# Substitutions in a nanobody against a phospholipid transport system transporter-binding protein

The target is the phospholipid transport system transporter-binding protein from Nitrosomonadaceae.

Target sequence: MTEDAAKLVLREGGELSVEGSITINNVVAMVGQGIALFDCDDMVIDLTRVTEVDSSAVSMLLEWQREAGRRNCPVRFANIPLNLRSLVQLYGLSELMHVV

Starting nanobody, numbered sequentially along the chain: EVQLVESGGGLVQPGGSLRLSCAASGFTIRKYWTSWVRQAPGKGLEWIGRISNGGSTDYNPSLKSLVTISRDNSKNTLYLQMNSLRAEDTATYYCARATRVIPVDSGEEPLYFDYWGQGTTVTVSS

Co-folded model of the target and the binder:
């Protein structure tokens, strides 16, 4: 296992940066932690620094988007890594995602 | 150097009101989530509420009707308005800055505080 611990970073512009891995080993914790950081000012979740994904990462994006809708707190995804974008396309979910 | 300095504490009668201030220096208060936390003598820390960098507030449900958190970005200062004070509100009141880096493996505690003030003491005496 890598030593790249996954983390969430609140940037001063209001973006939430996801950094490190999004895999089955941490995705449940990351979903809950991200939801706790939702702010009802239009939030952008930046995925530039994601280094590793598996198919569970798609579930995280969908769950975050669903919870944002429930709270009426819009969330958009930026800089989705190519391999995660490919998984979204493979599962036919591109129309369900709000991408910036 | 990051500093948080609370002020405005003192002796107040039950039913009274008090406004605490937290002057921030070394950082821009609007760019962080900040909280008020209190500690009654001989007790653990009790979270009161927070204000996000976007200005939204969230409160401890048991205190929500008694407190209001606000922020003056031009003065880099956080405020806690307390009303209808009771003897059980006697405590040292702290302002605290949340980290912006949140390790995922700590998922039960979504916010960690990296800087705290010295505290200001409120005594509610009948």
């Amino acid at each position: 296992m890598t030593e790249d611990a996954a983390k969430l970073v609140l940037r001063e512009g209001g973006e939430l940066s996801v950094e490190g891995s999004i895999t089955i080993n941490n995705v449940v914790a990351m979903v809950g932690q991200g939801i706790a950081l939702f702010d009802c000012d239009d939030m952008v979740i930046d995925l530039t620094r994601v280094t590793e994904v598996d198919s569970s990462a798609v579930s995280m994006l969908l769950e975050w988007q669903r919870e944002a809708g429930r709270r009426n707190c819009p969330v958009r995804f930026a800089n989705i890594p190519l391999n995660l974008r490919s998984l979204v396309q493979l599962y036919g979910l591109s129309e369900l995602m709000h991408v910036v | 150097e990051v500093q948080l300095v609370e002020s405005g504490g003192g002796l107040v009668q039950p039913g009274g009101s008090l406004r605490l201030s937290c002057a921030a220096s070394g950082f821009t208060i609007r760019k962080y989530w900040t909280s008020w936390v209190r500690q009654a003598p001989g007790k653990g820390l009790e979270w009161i509420g927070r204000i996000s960098n976007g200005g939204s507030t969230d409160y401890n449900p048991s205190l929500k009707s008694l407190v209001t958190i606000s922020r003056d970005n031009s003065k880099n200062t956080l405020y806690l308005q307390m009303n209808s004070l009771r003897a059980e509100d006697t405590a040292t009141y702290y302002c605290a800055r949340a980290t912006r880096v949140i390790p995922v493996d700590s998922g039960e505690e979504p916010l960690y505080f990296d800087y705290w003030g010295q505290g200001t003491t409120v005594t509610v005496s009948s």

All structures and binding outcomes described here are computed, not measured.

## 1. S52R+G54H+G107N

In the starting design, which is the initial reference, CDR2 hydrogen-bonds to target Asp39 through Ser52 and the Gly54 backbone, while Gly107 in CDR3 grazes target Gln33. The variant ranks lower and is set aside. It has no reliable modelled pose, so crowding by the larger CDR2 side chains is only a possible cause.

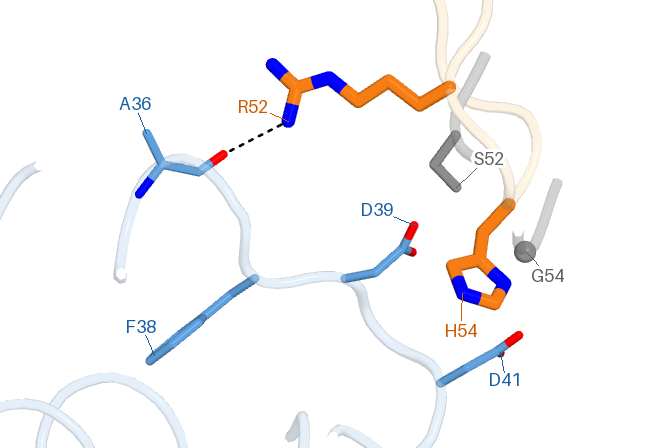
G54H and S52R near target Ala36, Phe38, Asp39 and Asp41, with old side chains gray, new ones orange and target residues blue. Each close-up shows one of several predicted models, with close polar atoms joined by dashes; a bond that most other predictions lack is treated as absent in the text.

## 2. G54Q+I102L

Binder Gly54 is replaced together with CDR3 residue Ile102, which pairs its backbone with target Leu8 and packs against target Leu8 and Leu10. The predicted effect is strongly negative. Although leucine preserves hydrophobicity, the complex is too uncertain to show which substitution is responsible.

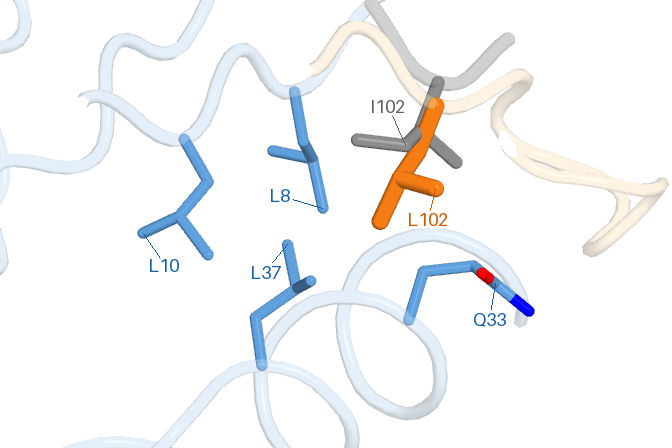
I102L beside target Leu8, Leu10, Gln33 and Leu37.

## 3. G54Q+R100F

G54Q now accompanies a change at binder Arg100, which rests on target Leu10, shares a backbone hydrogen bond with it and forms a salt bridge with target Glu12. This variant ranks far lower than the reference. Phenylalanine cannot keep that salt bridge, which may matter when nothing compensates, but no dependable structure supports the idea.

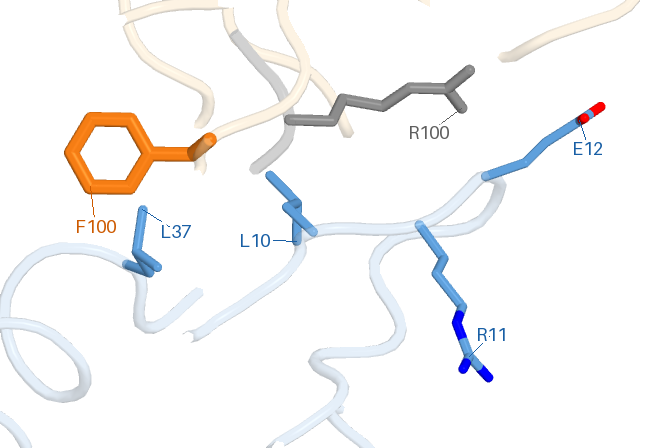
R100F beside target Leu10, Arg11, Glu12 and Leu37.

## 4. R100F+I102L+D114T

Binder Arg100 and Ile102, both lying along the target strand that carries Leu8 and Leu10, change alongside binder Asp114, which has no persistent target contact. The result ranks much lower. The nanobody cannot be placed with confidence, so contacts offer no explanation.

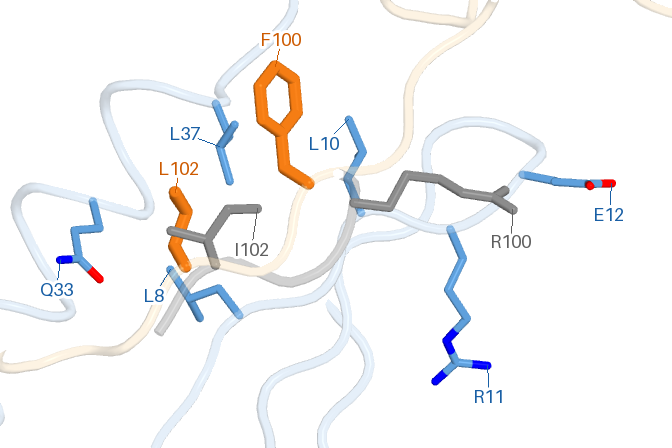
I102L and R100F among target Leu8, Leu10, Glu12, Gln33 and Leu37.

## 5. K31N+V104T

Lys31 in CDR1 forms a salt bridge with target Glu12. Binder Val104 nestles among target Ala6, Lys7, Ala29 and Met30, with its backbone hydrogen-bonded to target Ala6 and Gln33. Replacing both has a large negative predicted effect and leaves the pose unresolved. The lost charge or a hydroxyl in largely nonpolar surroundings could be responsible.

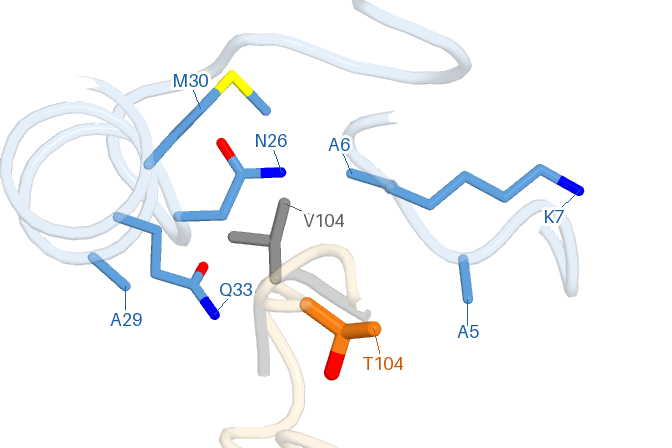
V104T overlaid on the reference pose, near target Ala6, Lys7, Ala29, Met30 and Gln33.

## 6. S56N+R100Y+V104F+G107N

Binder Ser56 hydrogen-bonds to target Asp39, while in CDR3 Arg100 pairs with target Glu12, Val104 packs near target Met30 and Gly107 brushes target Gln33. The variant ranks far lower, and no credible complex emerges. Phenylalanine may be too bulky for the valine's site, although its effect cannot be separated from the others.

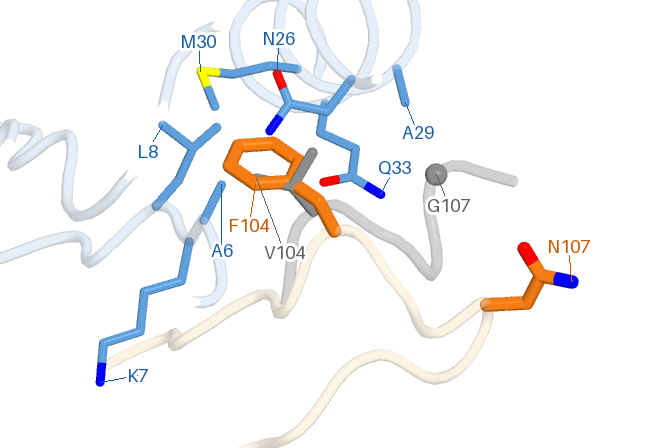
V104F and G107N near target Ala6, Lys7, Ala29, Met30 and Gln33.

## 7. T28P+R100F+I102L

The substitutions at binder Arg100 and Ile102, facing target Leu10 and Leu8, are combined with proline at CDR1 Thr28, which makes no lasting target contact. The predicted effect is strongly negative, and the starting design remains the reference. Proline could constrain CDR1 unfavorably, but the uncertain pose leaves the cause open.

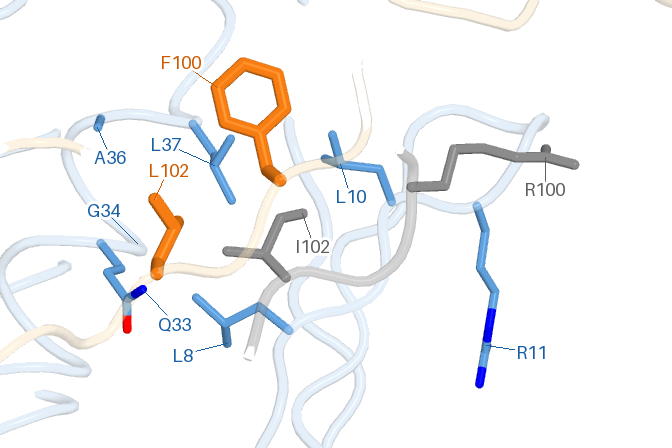
I102L and R100F overlaid on the reference pose, near target Leu8, Leu10, Gln33 and Leu37.

## 8. R100F+I102L+P103D+P110I

The same pair of substitutions is joined by changes to two CDR3 prolines: Pro103, whose backbone hydrogen-bonds to target Gln33, and Pro110, which rests on target Ala36. The variant ranks higher and becomes the reference.

The pose shifts, but the backbone pairing with target Leu8 and Leu10 survives. Binder Phe100 packs against target Leu10 and Leu37, and binder Leu102 against target Leu8 and Gln33. Binder Asp103 forms a salt bridge with target Lys7, whereas binder Ile110 has no stable contact. In CDR1, Lys31 leaves target Glu12 and joins Arg30 in pairing with target Asp41, Tyr32 settles against target Glu12, and Trp33 loses its packing with target Leu10.

Because R100F+I102L also appears in variants 4 and 7, its value seems to depend on context. Removing the prolines, adding the salt bridge, or both may let CDR3 adopt a position that suits these hydrophobic side chains.

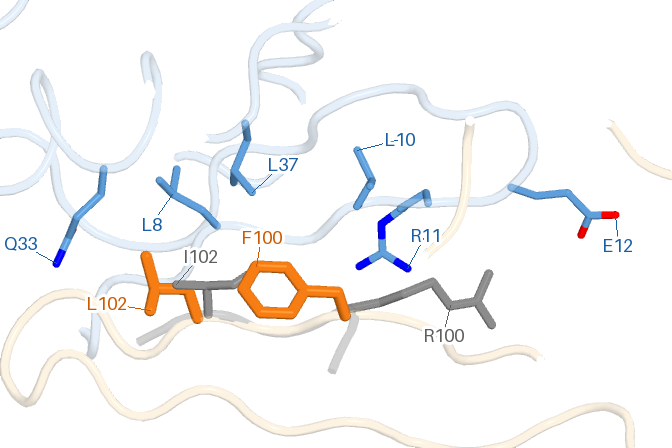
R100F and I102L among target Leu8, Leu10, Glu12, Gln33 and Leu37.

## 9. R30S+Y32D

Binder Arg30 now forms salt bridges with target Asp39 and Asp41, while binder Tyr32 lies against target Glu12 and hydrogen-bonds to the backbone of target Gly13. The predicted effect is large and negative, with no trustworthy pose. Removing a positive charge and adding a negative one plausibly makes CDR1 a poor match for this acidic surface.

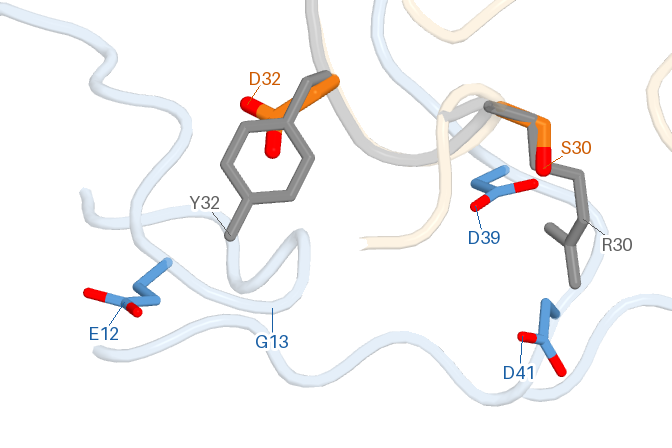
Y32D and R30S overlaid on the reference pose, near target Glu12, Gly13, Asp39 and Asp41.

## 10. T99Y+L102E

Binder Thr99 only skims target Val9 and Leu10, whereas binder Leu102 packs against target Leu8 and Gln33. This variant ranks far lower and cannot be positioned reliably. A carboxylate beside a target leucine is likely to be costly, though the bulk of tyrosine may also contribute.

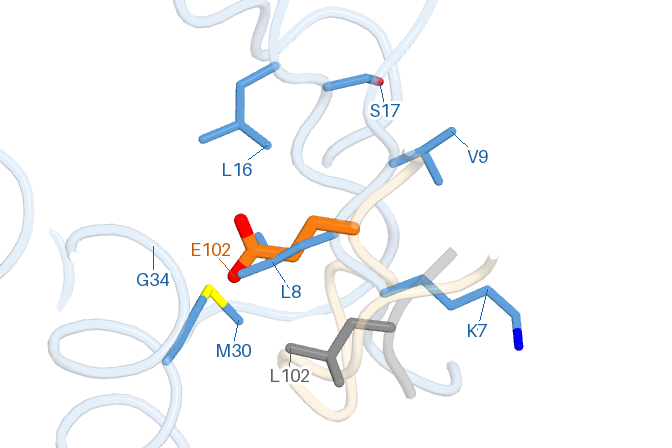
L102E overlaid on the reference pose, near target Lys7, Leu8, Val9 and Met30.

## 11. K31F+F100S

Binder Lys31 touches target Gly14 and pairs with target Asp41, and binder Phe100 covers target Leu10 and Leu37. Their replacement has a strongly negative predicted effect. The pose is undetermined, but losing a complementary charge and a broad hydrophobic side chain together is a reasonable explanation.

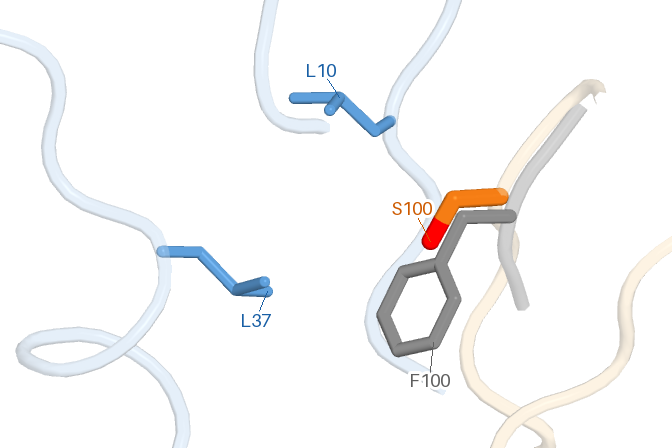
F100S overlaid on the reference pose, beside target Leu10 and Leu37.

## 12. W33F+T99I

Both binder residues make only marginal contact, Trp33 with target Leu10 and Leu37, and Thr99 with target Val9 and Leu10. The predicted effect is positive, and both substitutions pass into the new reference.

Binder Phe33 packs against target Leu10 and Leu37, binder Ile99 remains peripheral, and binder Lys31 gains a hydrogen bond to the backbone of target Asp41. The smaller ring may fit the leucine patch better in the shifted pose, although neither substitution is tested alone.

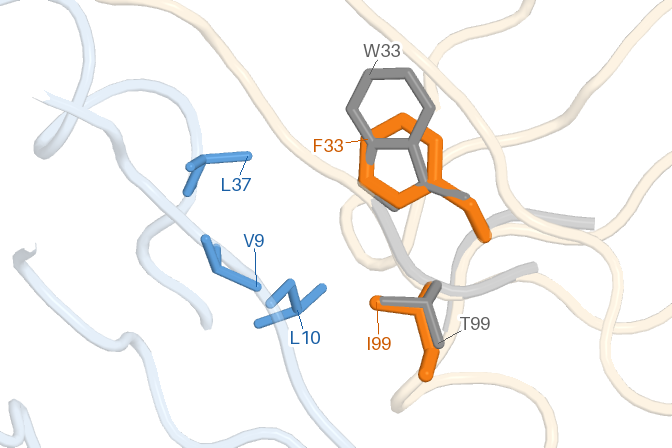
W33F and T99I beside target Val9, Leu10 and Leu37.

## 13. R30N+F33I+F100W+V101Q

Binder Arg30 pairs with target Asp41, binder Phe33 and Phe100 share target Leu10 and Leu37, and binder Val101 rests on target Val9. The variant ranks much lower than the reference.

Some contacts are added: binder Trp100, Gln101 and Val104 reach target Leu8, Lys7 and Ala29, respectively. However, binder Asn30 scarcely meets target Asp41, and binder Ile33 no longer packs against target Leu37. Binder Lys31 loses its hydrogen bond to the target backbone, and binder Asn53 loses its hold on target Leu10 and Leu37. The losses in CDR1 and CDR2 may outweigh the extra packing in CDR3.

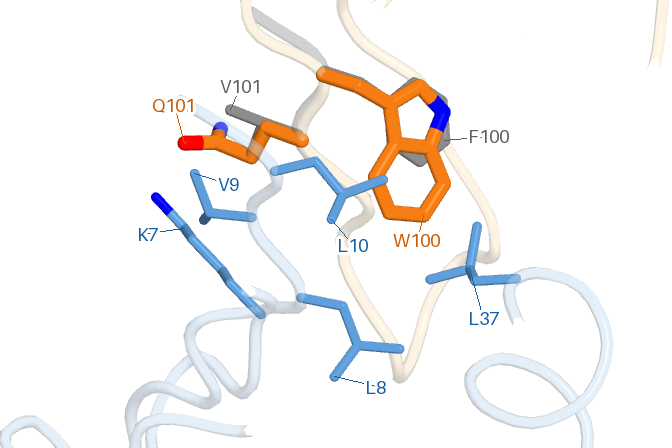
F100W and V101Q near target Lys7, Leu8, Val9, Leu10 and Leu37.

## 14. F33W+F100R+L102I+E108R

Binder Phe33, Phe100 and Leu102, which together cover target Leu8, Leu10 and Leu37, revert to their starting identities. Binder Glu108, with no regular target contact, reverses its charge. The predicted effect is strongly negative.

The backbone pairing persists, but binder Trp33 and Arg100 pack only against target Leu10, and binder Ile102 trades packing with target Leu8 for target Leu37. Target Asp41 loses its contacts with binder Arg30 and its backbone hydrogen bond with binder Lys31. The original side chains appear less suited to the remodelled interface.

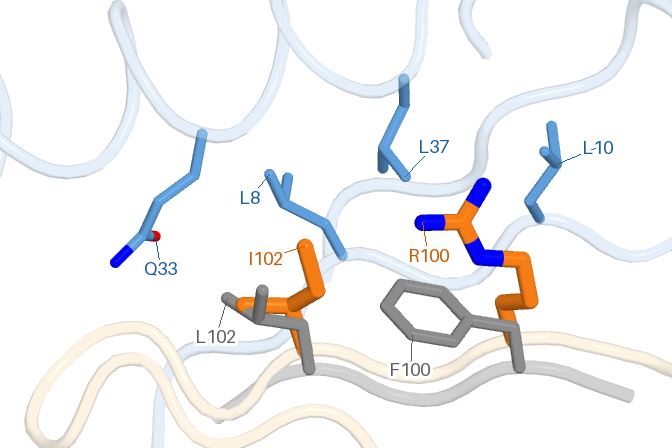
L102I and F100R beside target Leu8, Leu10, Gln33 and Leu37.

## 15. I29L+R30H+G54Q

Binder Arg30 packs against target Asp41 and forms a salt bridge with it, while binder Ile29 and Gly54 have no sustained target contact in this pose. The variant ranks higher and is carried forward as the reference.

Binder Gln54 hydrogen-bonds to the target backbone at Ile35, Ala36 and Phe38, and packs against target Ala36 and Phe38. Binder His30 stays against target Asp41 without the salt bridge, and binder Leu29 remains uninvolved. The glutamine amide plausibly satisfies exposed backbone groups at the end of a target helix, though its contribution is not isolated. G54Q also occurs in variants 2 and 3, so any benefit may require the shifted pose.

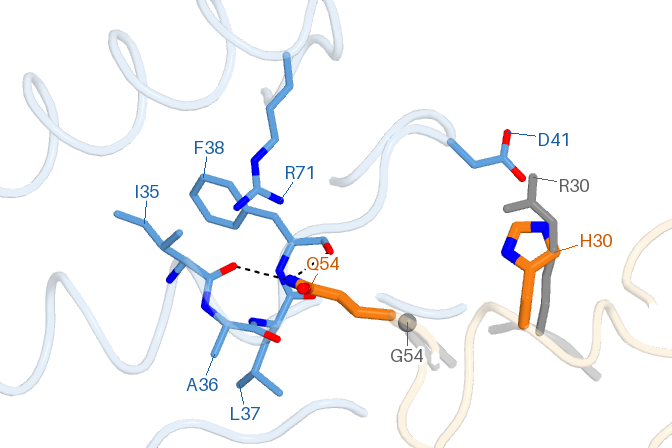
G54Q and R30H near target Ile35, Ala36, Phe38 and Asp41.

## 16. K31I+N53G+L102N

Binder Lys31 now forms a salt bridge with target Asp39 and hydrogen-bonds to the backbone of target Asp41. Binder Asn53 touches target Leu10 and bonds to the backbone of target Leu37, while binder Leu102 lies against target Leu8 and Gln33. The variant ranks far lower, leaving the reference unchanged. No reliable pose is obtained, but the loss of charge, hydrogen bonding and hydrophobic surface could each contribute.

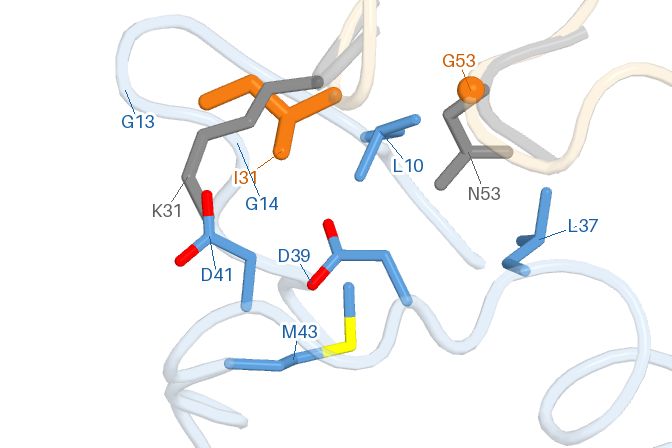
K31I and N53G overlaid on the reference pose, near target Leu10, Gly14, Leu37, Asp39 and Asp41.

## The final design and what the predictions favor

The best design is variant 15, which carries I29L+R30H+W33F+G54Q+T99I+R100F+I102L+P103D+P110I. It ranks far higher than the starting nanobody, and its interface is predicted with confidence.

Final sequence: EVQLVESGGGLVQPGGSLRLSCAASGFTLHKYFTSWVRQAPGKGLEWIGRISNQGSTDYNPSLKSLVTISRDNSKNTLYLQMNSLRAEDTATYYCARAIFVLDVDSGEEILYFDYWGQGTTVTVSS

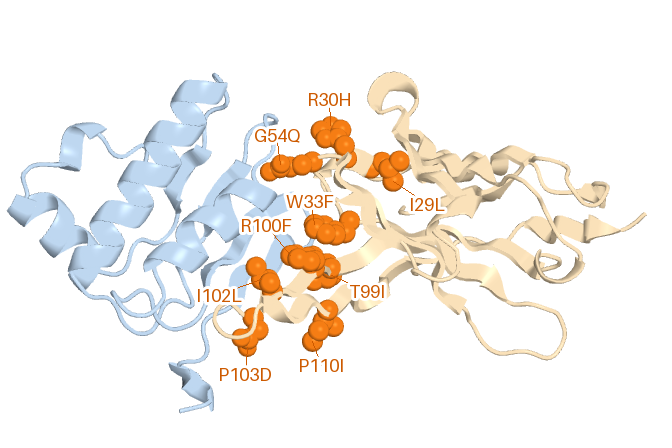
The final complex, with the target pale blue, the binder pale orange and side chains that differ from the start as orange spheres.

The predictions favor a CDR3 whose backbone at positions 100, 102 and 104 pairs with target Leu10, Leu8 and Ala6. Hydrophobic side chains surround this pairing: binder Phe33 and Phe100 cover target Leu10 and Leu37, while binder Val101, Leu102 and Val104 meet target Val9, Leu8 and Met30, respectively.

Around this core, the favored side chains complement the target's charges and exposed backbone. Binder Asp103 faces target Lys7, and binder Lys31 faces target Asp39 and Asp41. Binder Tyr32, Asn53 and Gln54 hydrogen-bond to the target backbone, while a salt bridge from binder position 30 appears dispensable.

The predictions disfavor variants that make CDR1 more acidic, remove binder Lys31, put polar side chains at binder positions 100 or 102 in the shifted pose, or replace binder Val104 with a polar or bulky residue. Because every substitution is tested in combination, these preferences are best applied together and in the context of the final pose.